# A nanobody against a Bacteroidales lysozyme

Target, a Bacteroidales lysozyme or one domain of it: MERCAVFRRFGKDSVLLAVLSYNVGVYRLLGGGRLKKSRLVRKLEAGDRDIYREYVSFRMYRGKVLKGLEVRRKVEFALLFVP

Starting binder, a nanobody of 122 residues: QVQLQESGGGLVQAGGSLRLSCAASGNTSSILAMGWYRQAPGKEREFVAGILNGGRTNYADSVKGRFTISRDNAKNTVYLQMNSLKPEDTAVYYCAVFSRGEYDPDVFYLYWGQGTQVTVSS

The site was largely helical. The target offered a hydrophobic stretch from V75 to L80, a patch at A18, V19 and Y22, charged residues including R3 and R72, and a C-terminal tail ending in V82 and P83.

All mutations were in the binder, and numbering is sequential along each chain rather than by an antibody scheme. The structures and the changes in binding both came from computation, not measurement. Each trial was built on the current lead, the best design up to that point, and compared with it.

## CDR1, CDR2 and the target's C-terminal end

Trial 1, L52K+N58A in CDR2, was predicted to be a setback. The binder's L52 had rested against target L80, while N58 hydrogen-bonded to the backbone of target A78. The variant could not be placed reliably. A charge beside leucine or the loss of the bonding amide could each have been responsible.

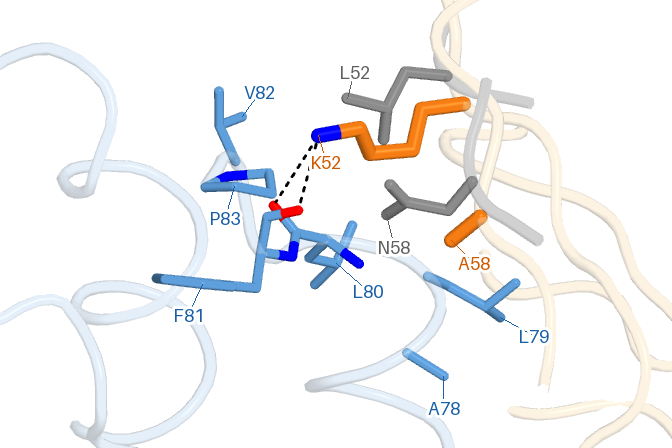
L52K+N58A near target A78, L80 and V82, with old side chains in gray, new ones in orange and target residues in blue. Throughout, dashed lines are the polar contacts of just the one model drawn; a bond that most other predictions lack is treated as absent in the text.

In trial 2, according to the prediction, the L52M+F98H variant bound worse than the current lead. F98, in CDR3, had touched target V19, E76 and L80, and histidine made this mostly greasy contact more polar. Methionine kept position 52 hydrophobic but added flexibility. With no dependable pose, neither mutation could be singled out.

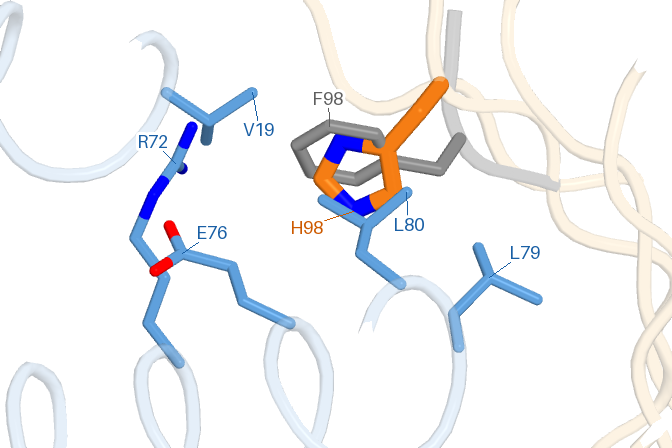
F98H near target V19, E76 and L80.

In trial 3, the L32R+N58D variant's affinity was estimated to be lower than the current lead's. L32, in CDR1, had grazed target V15 and L80, unpromising neighbors for a charge. Aspartate at 58 also could not donate a hydrogen bond as asparagine can. Both explanations remained guesses, since the binding mode was uncertain.

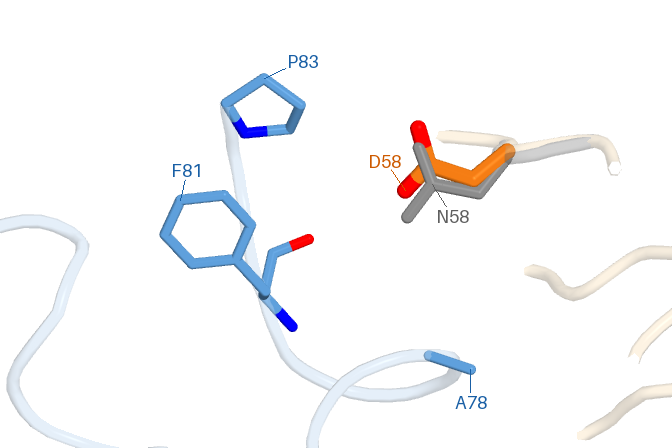
N58D near target A78, F81 and P83, with the variant laid onto the earlier design's pose.

## CDR3 and the target's helices

In trial 4, modeling suggested that the binder retained its affinity upon D106E. This CDR3 aspartate had lain against target R3, whereas the longer glutamate met target Y22. One contact apparently substituted for the other, and the starting design remained the lead.

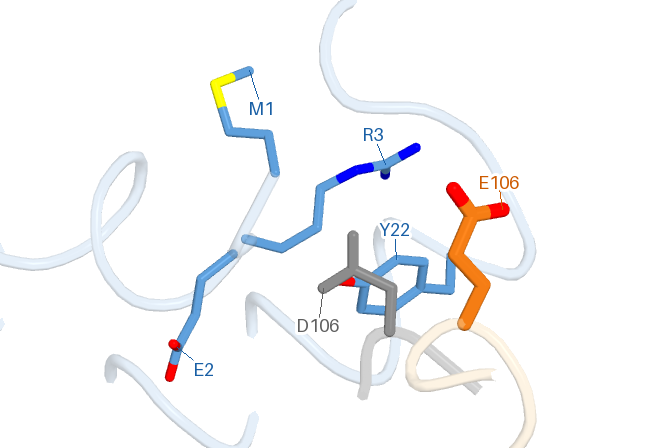
D106E near target R3 and Y22.

Trial 5, F98I+Y109F in CDR3, was a likely improvement by the model's account. Isoleucine gave up phenylalanine's contact with target V19, kept E76 and L80, and added L79. Position 109 only brushed target R72, with or without its hydroxyl, while the binder's L110 gained a contact with R72. A compact, branched side chain may have suited the target's leucines, although neither mutation was tested alone. Both were carried forward.

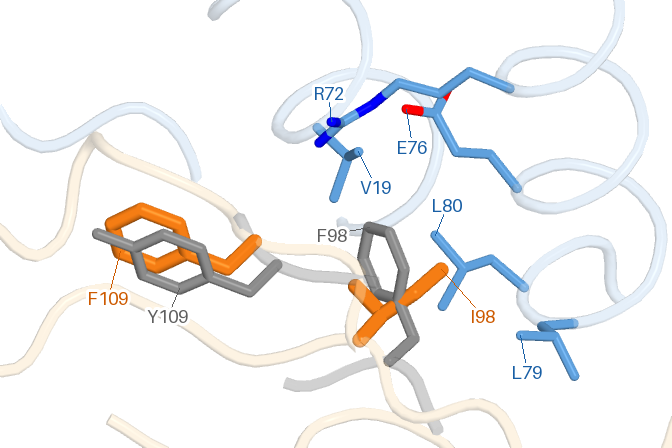
F98I+Y109F near target V19, R72, E76, L79 and L80.

In trial 6, the prediction had the D106E+V107I variant binding no differently from the current lead. In that lead, D106 touched target E2 and R3 and made hydrogen bonds with R3 involving the backbone. Glutamate traded the E2 contact and those bonds for a salt bridge to R3, apparently an even exchange. Next door in CDR3, isoleucine met target Y22 just as valine had. Neither was kept.

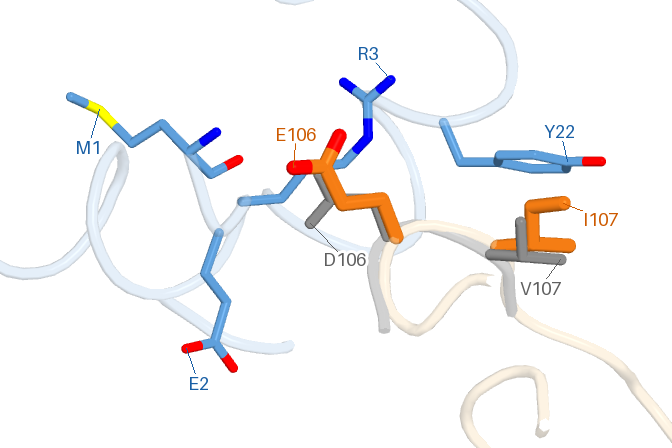
D106E+V107I near target E2, R3 and Y22.

In trial 7, the affinity of R56L+D106W was estimated to fall below the current lead's. In CDR2, leucine preserved R56's contact with target V82. Tryptophan at 106 touched target E2, R3 and Y22 but lost the hydrogen bonds to R3. The salt bridge from binder E44 to target K67 also disappeared, as did L110's contact with R72. The extra surface may not have repaid the lost polar interactions, though R56L could also have contributed.

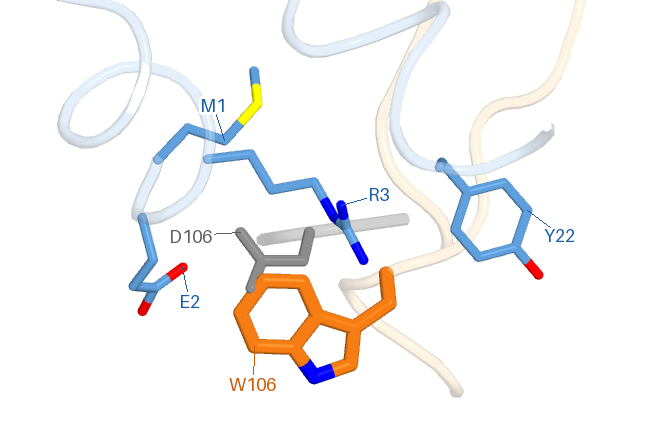
D106W near target E2, R3 and Y22.

In trial 8, modeling suggested that upon F108W the binder lost affinity. This CDR3 phenylalanine had nestled against target A18, V19 and Y22, with a backbone hydrogen bond to target R72. Tryptophan kept all but A18. Elsewhere, the E44 salt bridge, D106's bond to the R3 backbone and L110's contact with R72 were lost. The larger ring probably fitted less well and disturbed the surrounding loop.

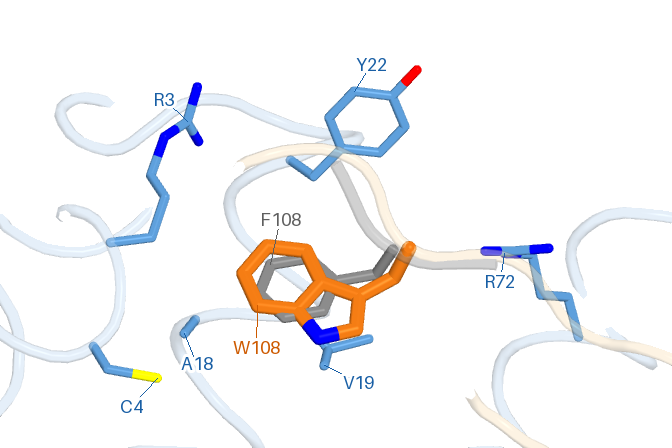
F108W near target A18, V19, Y22 and R72.

Trial 9, R56D+D106E, was predicted to be a wash and was not carried forward. Aspartate at 56 scarcely reached target V82, and glutamate at 106 again swapped hydrogen bonds for a salt bridge to target R3. The binder's framework Y37 lost a hydrogen bond to the backbone of target V75, and L110 lost R72. Tolerance of a charge reversal suggested that R56's positive charge mattered little.

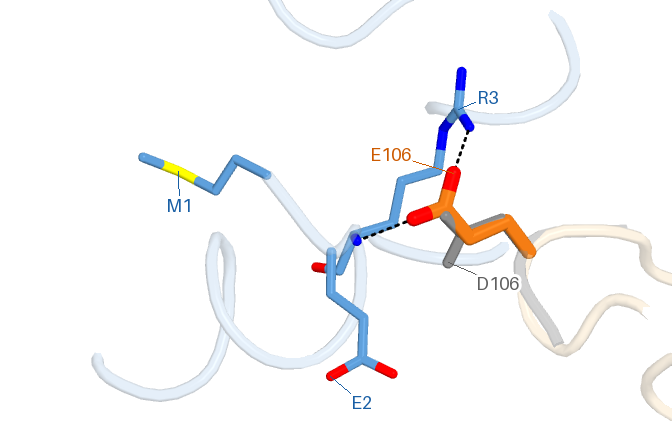
D106E near target M1, E2 and R3.

In trial 10, according to the prediction, the L110E variant bound worse than the current lead. This CDR3 leucine had leaned on target R72 and V75, but glutamate made no lasting contact, despite the nearby arginine. The pose shifted: binder F47 gained target L79, and N58 bonded to the A78 backbone. Meanwhile, the E44 salt bridge, D106's bond to the R3 backbone and F108's contact with A18 were lost. The position appeared to need a nonpolar surface more than a complementary charge.

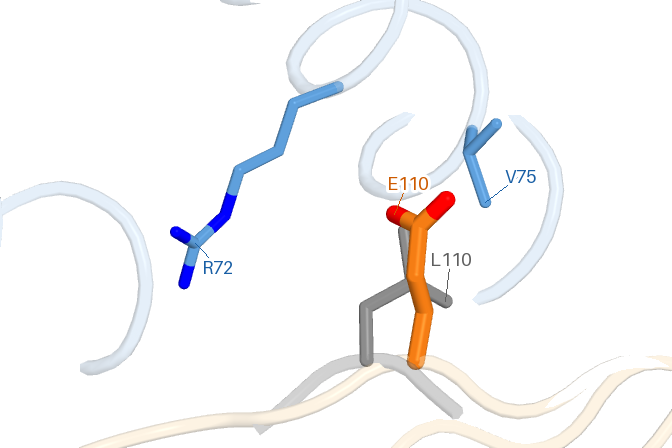
L110E near target R72 and V75.

## The surroundings of target L79, together with CDR3

In trial 11, the G35S+F108V variant's affinity was estimated to be far lower than the current lead's. G35, in CDR1, had only skimmed target L79, and serine put a polar group there. Valine removed the ring that had covered target A18, V19 and Y22. No trustworthy pose emerged, so crowding at 35 and a gap at 108 were both possible causes.

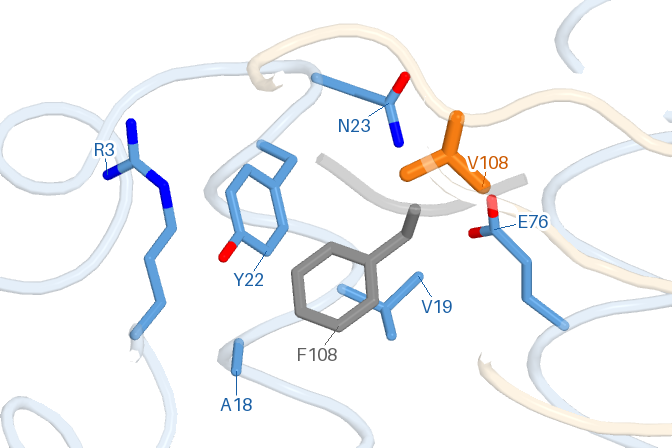
F108V near target A18, V19 and Y22.

In trial 12, modeling suggested that upon G35Y+D106W the binder lost a great deal of affinity, and its placement became uncertain. Tyrosine added much bulk near target L79, while tryptophan removed the carboxylate beside target R3. D106W had still allowed a defined pose in trial 7, which cast suspicion on G35Y without proving the case.

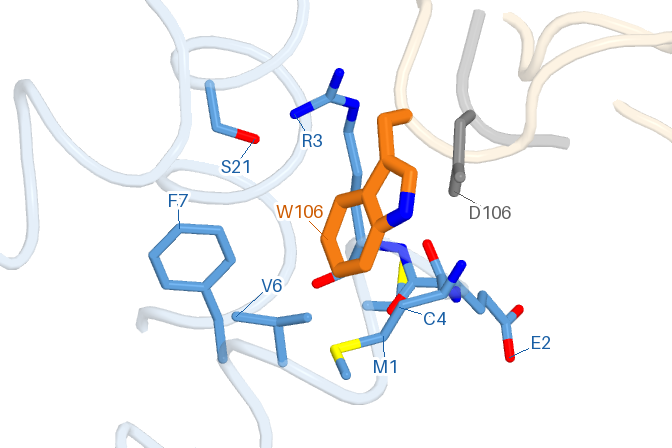
D106W near target M1, E2 and R3, with the variant laid onto the earlier design's pose.

Trial 13, I98T+D106F, was predicted to be a large setback. Threonine was smaller and more polar than the isoleucine that had met target E76, L79 and L80, and phenylalanine's ring could not reproduce aspartate's hydrogen bonding to target R3. Either change might have mattered, and the model found no convincing complex.

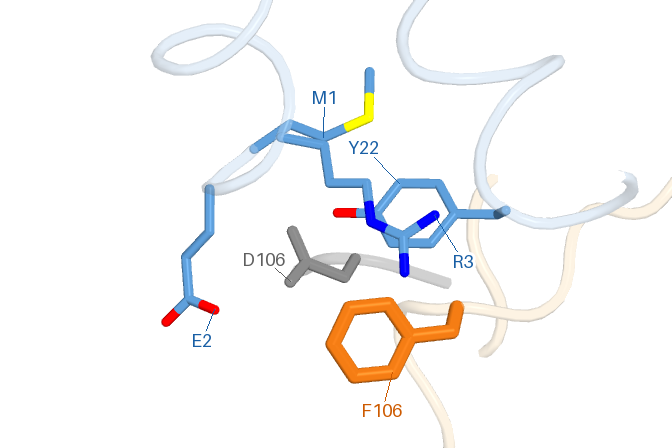
D106F near target E2, R3 and Y22.

## CDR2 and the target's tail

In trial 14, the prediction had the G50N+R56Q variant binding far worse than the current lead, in no well-defined orientation. G50, in CDR2, had made glancing contact with target L79, and R56 had lain along target V82. Because position 56 had tolerated aspartate in trial 9, crowding by asparagine at 50 seemed the likelier cause, though it was not isolated.

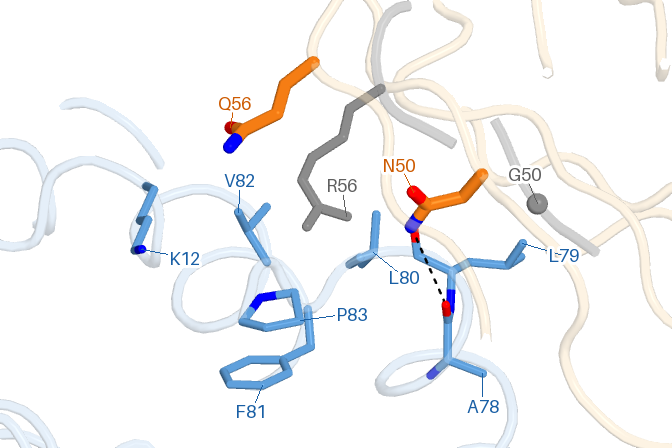
G50N+R56Q near target L79, L80 and V82.

In trial 15, the R56Y variant's affinity was estimated to be far higher than the current lead's. Arginine had contacted target V82, whereas tyrosine covered both V82 and P83. Aromatic rings stack well against proline, which plausibly explained why tyrosine offered something that leucine had not. The gain came despite the loss of Y37's hydrogen bond to the V75 backbone, and R56Y was carried forward.

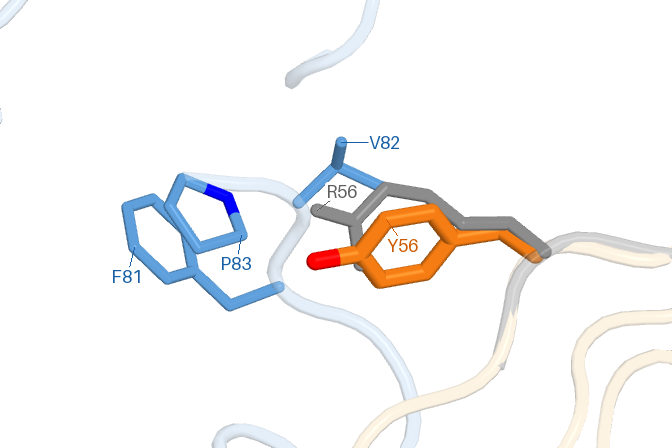
R56Y near target F81, V82 and P83.

In trial 16, modeling suggested that upon M34D+L52T the binder gained affinity. Position 34, in CDR1, only grazed target L79 before and after. Threonine at 52 gave up leucine's contact with target L80 and lightly touched L79 and V82, while binder L32 settled against target V15. These contacts did not readily explain the gain, and neither mutation could claim it alone. Both were kept.

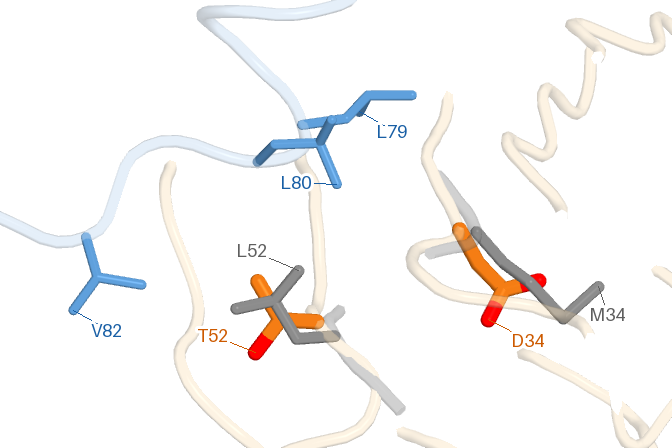
M34D+L52T near target L79, L80 and V82.

## The interface as a whole

The best design carried M34D+L52T+R56Y+F98I+Y109F. It was predicted to bind far better than the starting nanobody, with a confidently modeled interface.

Final sequence: QVQLQESGGGLVQAGGSLRLSCAASGNTSSILADGWYRQAPGKEREFVAGITNGGYTNYADSVKGRFTISRDNAKNTVYLQMNSLKPEDTAVYYCAVISRGEYDPDVFFLYWGQGTQVTVSS

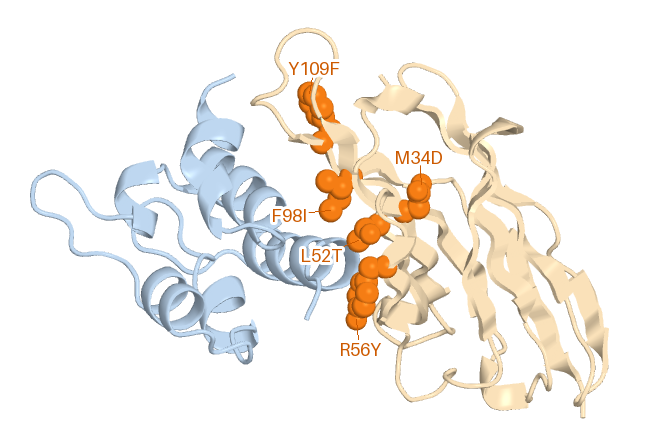
The whole final complex, with the target in pale blue, the binder in pale orange and side chains that differ from the start as orange spheres.

The predictions favored a mostly hydrophobic grip on the target's V75 to L80 stretch. Binder Y37, L110 and W112 covered V75, F47 met A78 and L79, A33 met L79, and I98 lay against E76, L79 and L80. On either side, they favored tyrosine at 56 against target V82 and P83, and phenylalanine at 108 against target A18, V19 and Y22. Valine or isoleucine served at 107 beside Y22, and either acidic residue served at 106 beside R3.

The clearest things to avoid, each predicted to weaken binding on its own, were tryptophan at 108 and glutamate at 110. Evidence from paired mutations also argued, less firmly, against replacing the glycines at 35 and 50, losing N58, or putting a polar residue at 98, arginine at 32 or an aromatic ring at 106.